Scientist: The target is a NIPSNAP domain-containing protein from Actinomycetes: MYYEIRRYRTRPGRREEWVRYMEDVVLPFQTSLGMDVTASFTDEEDEDGYVWIRRFEDEAHGKALYEAVYEHDRWKNEIGPAVHGLLLVEESVVTRVTPTPASPLR

The starting nanobody, numbered sequentially along its chain, is: EVQLVESGGGLVQPGGSLRLSCAASGFDLIEHMISWVRQAPGKGLEWIGRIDFMYTLAYNPSLQSLVTISRDNSKNTLYLQMNSLRAEDTATYYCARIDTGRGAFDYWGQGTTVTVSS

This is the structural model for those sequences.
Amino acid sequence: MYYEIRRYRTRPGRREEWVRYMEDVVLPFQTSLGMDVTASFTDEEDEDGYVWIRRFEDEAHGKALYEAVYEHDRWKNEIGPAVHGLLLVEESVVTRVTPTPASPLR
Amino acid sequence: EVQLVESGGGLVQPGGSLRLSCAASGFDLIEHMISWVRQAPGKGLEWIGRIDFMYTLAYNPSLQSLVTISRDNSKNTLYLQMNSLRAEDTATYYCARIDTGRGAFDYWGQGTTVTVSS
Repeated sequence: MYYEIRRYRTRPGRREEWVRYMEDVVLPFQTSLGMDVTASFTDEEDEDGYVWIRRFEDEAHGKALYEAVYEHDRWKNEIGPAVHGLLLVEESVVTRVTPTPASPLR
Repeated sequence: EVQLVESGGGLVQPGGSLRLSCAASGFDLIEHMISWVRQAPGKGLEWIGRIDFMYTLAYNPSLQSLVTISRDNSKNTLYLQMNSLRAEDTATYYCARIDTGRGAFDYWGQGTTVTVSS
């Protein structure tokens, strides 16, 4: 079991629009396919910064969910292009983490 | 150990087509942003295109009509299809993984050489 902490940077001035799209379209779509979304945040120091967290049971589960979401026709034809219109995807940072023994989040 | 190994290069006649492969090990391609780049003899690196972890493709506009990037997740392999090849496409072709936090490539393959000649 592991988490991904995903840090995105939106195009300048587009964060409010990104948050709406994320919450109205991206999150419902990904969760409907089984993605376990733990949390989402806006960055208080970077006005274009956005952070969200996903949980995976293991490597095989993670690979299957990536395929289910990102190979989906709706992602390829609609959602993916919209995301690239709102984010500087090349500035994304993904950190894989594992809970410590006393972590409240498991 | 993270490795990228390109293959499929060789000699091809002008107007021909070629498909290059980039086999990845030590990580899953589906979770990473990978680019194809090339270097012609005596020249700098030229970016060809990329596939990102959201399956979105981006191409160098000057090459977009000539190339297609695809991925086979079951083989953990990235492909570059090249069509209507010209002498100016003679180069060593590399795949490279992008460290998105730094905006730089963190792992490179050894390259595969394509020569377009009659």

Colleague: All the structures and binding outcomes here are computed, not measured.

Scientist: The first trial is T100L, in the binder's CDR3, where Thr100 hydrogen-bonds to the backbone of target Ser92. Would it leave binding unaffected?

Colleague: Yes, predicted binding is essentially unchanged, so Thr100 stays. Leucine only grazes target Ser92 and Val94, and binder Glu31 loses its salt bridge to target Arg96. The threonine's hydrogen bond seems to contribute little.

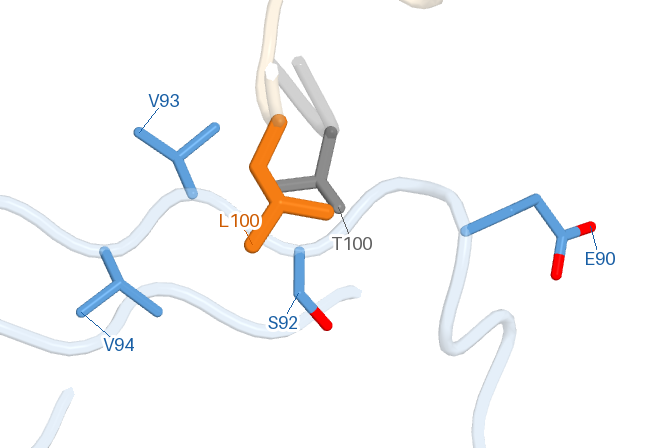
T100L is shown with the old side chain in gray, the new one in orange, and target Glu90, Ser92, Val93 and Val94 in blue. Here and below, any dashes link polar atoms that lie close in one sampled model; the text counts only contacts that most of the models share.

Scientist: What is your verdict on T100S, which keeps a hydroxyl at that position?

Colleague: Neutral; predicted binding is flat, and threonine remains. Serine brushes target Ser92, Val93 and Val94 without making the hydrogen bond, again suggesting that the bond is dispensable.

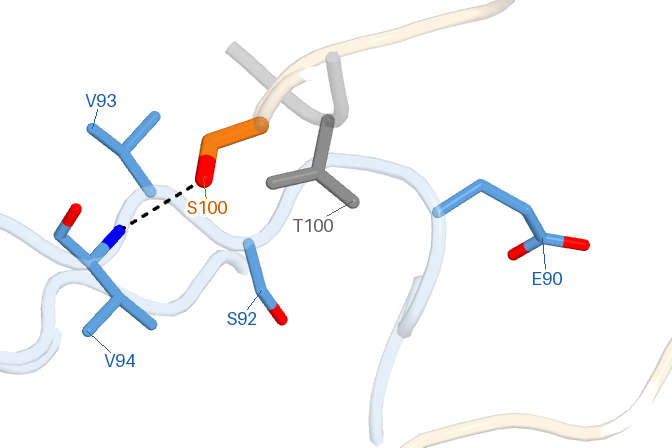
T100S is shown beside target Glu90, Ser92, Val93 and Val94.

Scientist: Met33 in CDR1 makes only glancing contact with target Val89 and Glu90. What does M33F do to affinity?

Colleague: It lowers predicted affinity, so Met33 stays. The variant cannot be placed on the target with confidence. A rigid ring may fit poorly where a flexible chain sits, but there are no reliable contacts to confirm that.

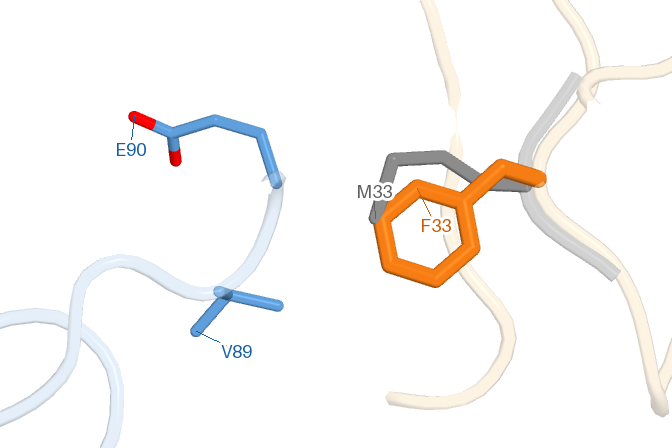
M33F is shown with target Val89 and Glu90.

Scientist: Thr56 in CDR2 rests against target His84 and hydrogen-bonds to it. Where does T56S land relative to the current lead, still the starting design?

Colleague: On par in the predictions, so it is not adopted. Serine keeps both interactions, which suggests that threonine's methyl group adds little.

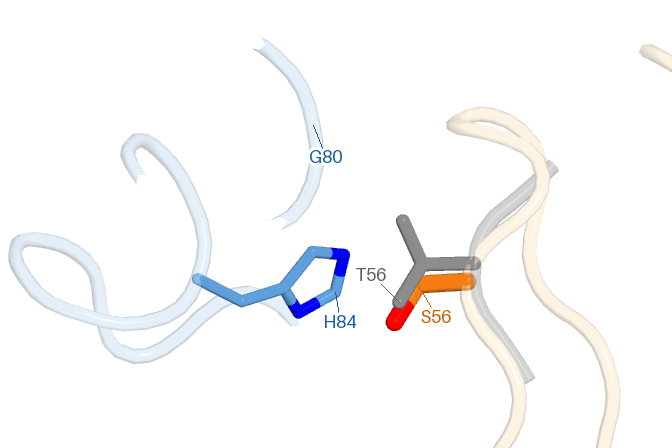
T56S is shown near target Gly80 and His84.

Scientist: T56M removes the hydroxyl that bonds to target His84. Is binding unaffected by that?

Colleague: No, it is predicted to rise, and this variant becomes the current lead. Methionine lies against Gly80, Pro81 and His84 on a target helix. Binder Ile30 shifts from target Glu67 to Lys63, binder Glu31 leaves target Tyr66, and framework Asn73 loses its hydrogen bond to target Glu71. This patch may prefer a nonpolar neighbour, though the shifts elsewhere blur the cause.

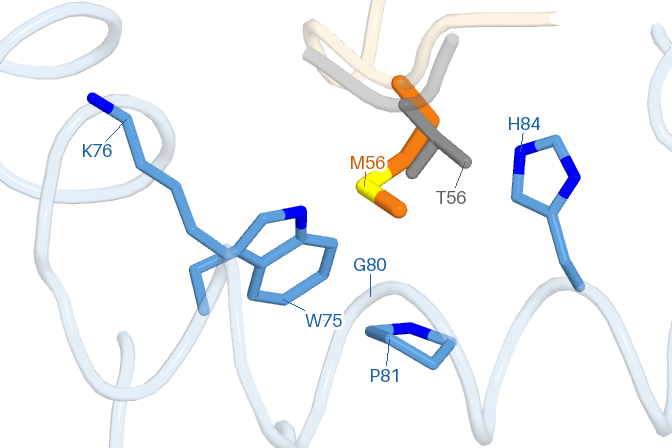
T56M is shown among target Trp75, Lys76, Gly80, Pro81 and His84.

Scientist: With Met56 against that helix, how would you judge M56N?

Colleague: Unfavourable; predicted binding goes down, and Met56 stays. Asparagine keeps contact with target His84 but loses Gly80 and Pro81. The shifts at binder Ile30, Glu31 and Asn73 reverse, and Glu31 loses its salt bridge to target Arg96. Plausibly, the polar amide gives up water here without enough in return.

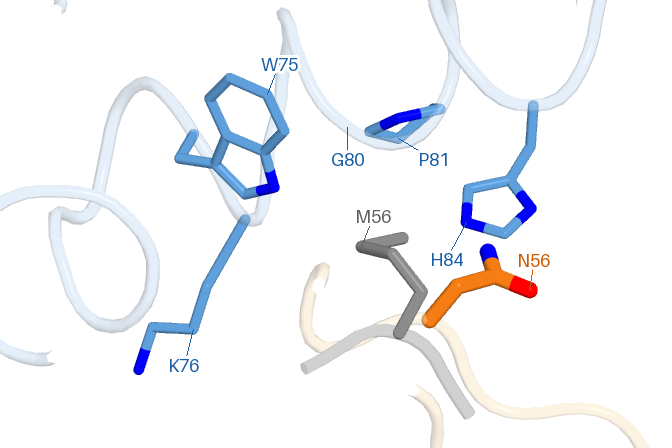
M56N is shown with target residues including Gly80, Pro81 and His84.

Scientist: And what does M56G, removing that side chain altogether, do to affinity?

Colleague: Nothing meaningful; computed affinity holds steady, and the current lead keeps methionine. Glycine hardly reaches target His84, while binder Ile30, Glu31 and Tyr55 pick up target Glu67, Tyr66 and Lys76, respectively. Methionine's packing therefore cannot be the whole explanation. What it shares with glycine, unlike threonine, serine and asparagine, is the absence of a polar side chain, and that may matter more.

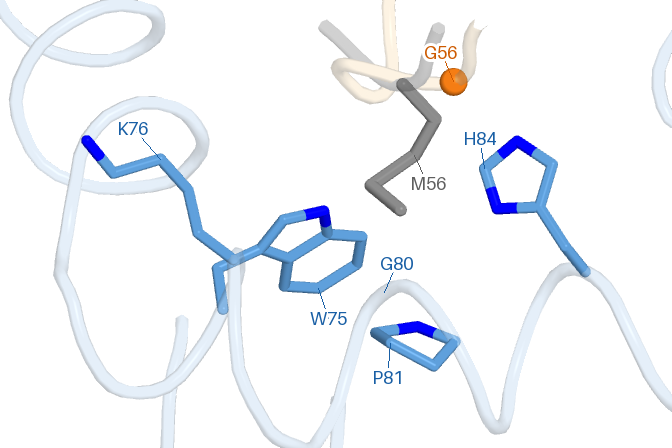
M56G is shown alongside target Trp75, Lys76, Gly80, Pro81 and His84.

Scientist: Asp28 in CDR1 forms a salt bridge with target Lys63 but sits close to target Glu59. Where does D28F land against the current lead?

Colleague: Above it in predicted binding, so D28F is carried forward with T56M. The ring lies against both Glu59 and Lys63. Binder Glu31 gains a hydrogen bond to the backbone of target Lys63 and contact with Tyr66, while binder Ile30 returns to target Glu67. Relieving repulsion and covering the carbon stems of those charged residues probably outweighs the lost salt bridge.

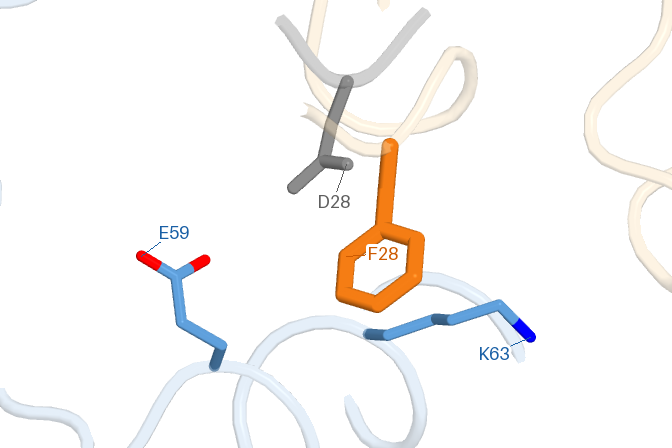
D28F is shown with target Glu59 and Lys63.

Scientist: Arg50 in CDR2 only skims target Glu90. Is it true that R50Y would leave binding unaffected?

Colleague: No, binding is expected to drop, so Arg50 stays. Tyrosine makes no consistent contact with the target. Arginine may offer longer-range attraction to Glu90 or support the binder's loops, but the contacts alone do not explain the loss.

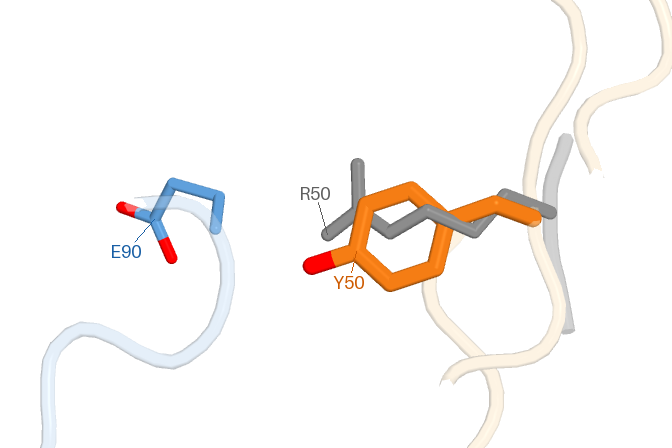
R50Y is shown with target Glu90.

Scientist: Asp52, also in CDR2, hydrogen-bonds to target His84. What verdict does D52N get?

Colleague: Unfavourable; modelled binding falls, and Asp52 is retained. Asparagine still bonds to His84, and binder Met33 and Arg50 even gain contact with target Glu90. Since the two side chains are nearly the same shape, the negative charge is the likely difference, perhaps making a better partner for the histidine.

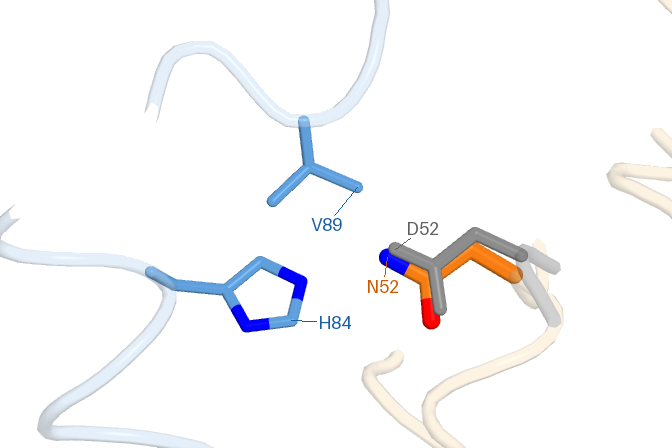
D52N is shown beside target His84 and Val89.

Scientist: Tyr55 in CDR2 lies against target Tyr70, Glu71 and Lys76. What does Y55E do to affinity?

Colleague: It lowers the predicted affinity, and the replacement is dropped. Glutamate still touches Tyr70 but brings a negative charge next to target Glu71, which loses its salt bridge to binder framework Arg71. Binder Glu31 also loses its hydrogen bond to target Lys63. Charge repulsion is the likeliest cause.

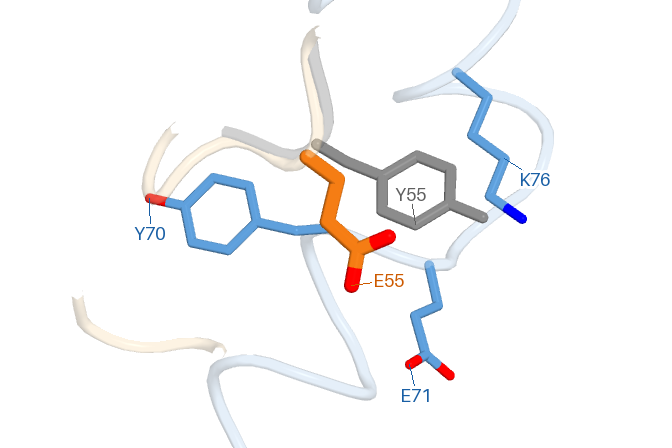
Y55E is shown with target Tyr70, Glu71 and Lys76.

Scientist: Ile30 in CDR1 sits against target Tyr66 and Glu67. How does I30Y compare with the current lead?

Colleague: They are predicted to be about level, so Ile30 stays. Tyrosine hydrogen-bonds to target Glu59 and contacts Lys63 and Tyr66. However, binder Glu31 loses its own hold on those last two and comes near the like-charged target Glu4. The gains and losses appear to cancel.

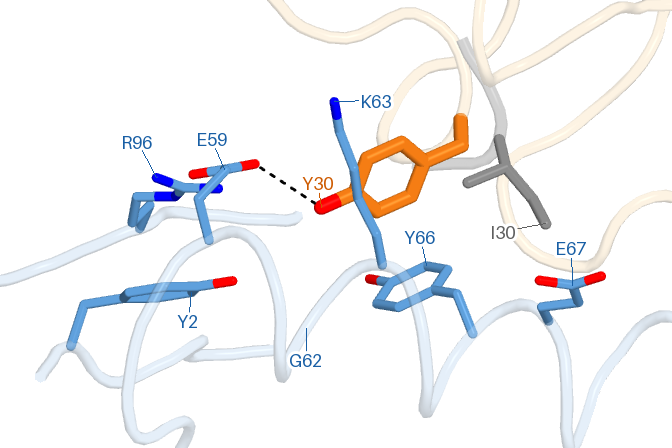
I30Y is shown among target residues including Glu59, Lys63, Tyr66 and Glu67.

Scientist: Gly101 in CDR3 scarcely meets target Val93 and Val94. Would binding be the same with G101R?

Colleague: No, it is predicted to rise, and G101R joins D28F/T56M in the current lead. Arginine settles against Val93 on a target strand, as does binder Thr100, while binder Met33 loses contact with target Val89. No new salt bridge appears, so the benefit may come from arginine's long carbon chain covering a nonpolar surface.

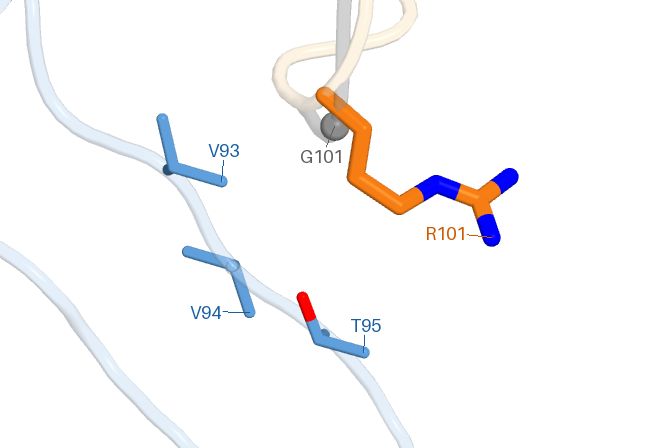
G101R is shown next to target Val93, Val94 and Thr95.

Scientist: Back to binder Tyr55, with its contacts to target Tyr70, Glu71 and Lys76. What is the verdict on Y55A?

Colleague: Favourable; predicted binding goes up, and Y55A is carried forward. Alanine touches only Tyr70, while binder Phe53 gains contact with target Val89. A small side chain may let CDR2 seat better. It also suggests that glutamate's trouble here comes from what it introduces, more than from losing the ring.

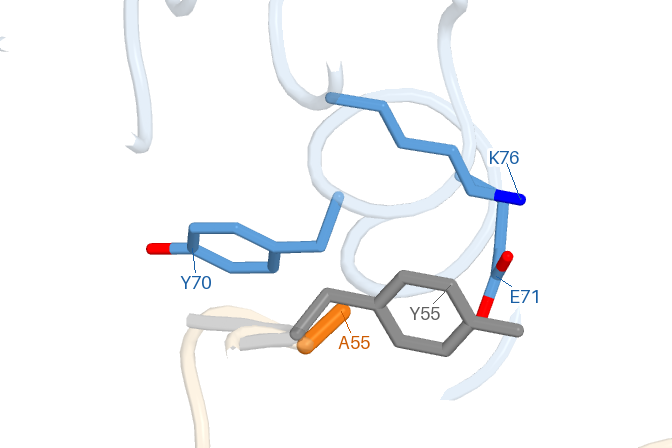
Y55A is shown beside target Tyr70, Glu71 and Lys76.

Scientist: Binder Ile30 still rests on target Tyr66 and Glu67. How does I30L affect affinity?

Colleague: Computed affinity holds steady, so isoleucine remains. Leucine keeps both contacts and adds target Lys63 to no evident benefit. The position seems to accept several bulky side chains.

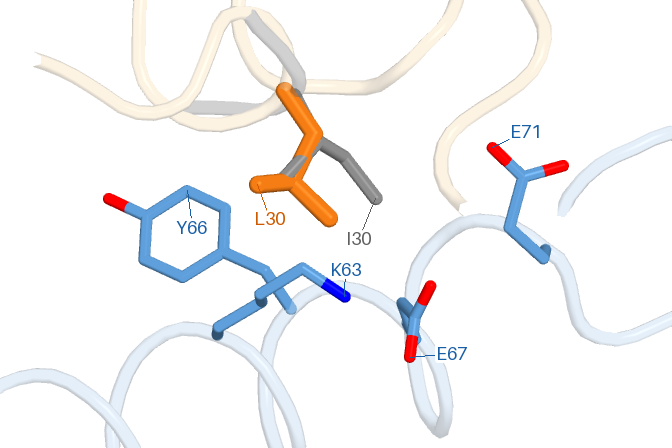
I30L is shown with target Lys63, Tyr66, Glu67 and Glu71.

Scientist: Met54 in CDR2 nestles among target Tyr8, Tyr70, Trp75, Val83 and His84, and its backbone hydrogen-bonds to Trp75. Where does M54W land relative to the current lead?

Colleague: On par in predicted binding, so Met54 stays. Tryptophan keeps those interactions, hydrogen-bonds to target Tyr8 and reaches Leu87 and Val89. Meanwhile, binder Phe53 loses target Arg6 and Val89, so the larger ring probably gains at its neighbour's expense.

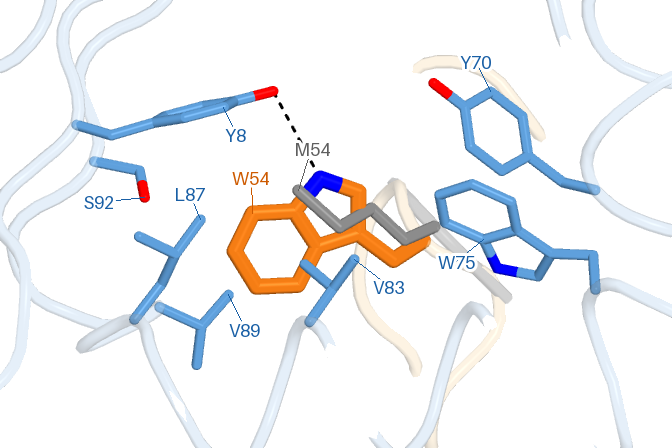
M54W is shown among target Tyr8, Tyr70, Trp75, Val83, Leu87, Val89 and Ser92.

Scientist: Which design comes out best overall?

Colleague: The D28F/Y55A/T56M/G101R variant, which is predicted to bind far better than the start and has a confidently modelled interface. Its sequence is: EVQLVESGGGLVQPGGSLRLSCAASGFFLIEHMISWVRQAPGKGLEWIGRIDFMAMLAYNPSLQSLVTISRDNSKNTLYLQMNSLRAEDTATYYCARIDTRRGAFDYWGQGTTVTVSS

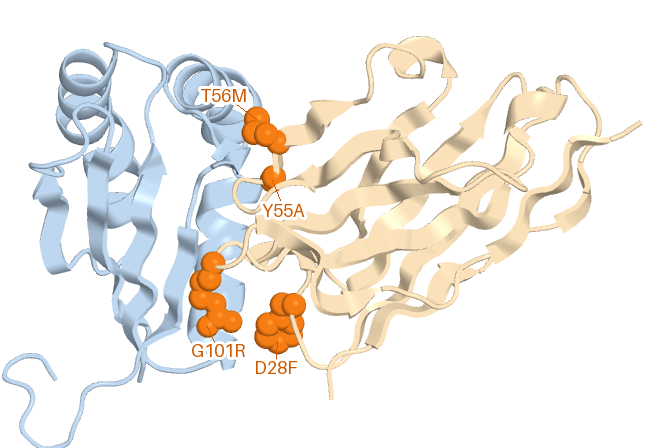
The final complex is shown with the target in pale blue, the binder in pale orange, and the side chains that differ from the start as orange spheres.

Scientist: So what does this target want from a binder?

Colleague: The predictions favour a largely nonpolar CDR2 at the centre. Binder Phe53 covers target Arg6, Val89, Ser92 and Val94, and methionine or tryptophan at 54 fills the aromatic site around target Tyr70 and Trp75. Beside them, the favoured binder residues are aspartate at 52, facing target His84, a small alanine at 55, and methionine or glycine at 56.

On the flanks, they favour phenylalanine at binder position 28 against target Glu59 and Lys63, and arginine at 101 against target Val93. Binder positions 30 and 100 tolerate the replacements tried, and framework Arg71 and Asn73 make polar contacts with target Glu71.

They argue against acidic side chains at binder positions 28 and 55, near target glutamates, and against short polar ones at 56, asparagine at 52, phenylalanine at 33 and tyrosine at 50. Extra contacts alone are a poor guide to predicted binding, especially when a neighbouring residue has to give up its own.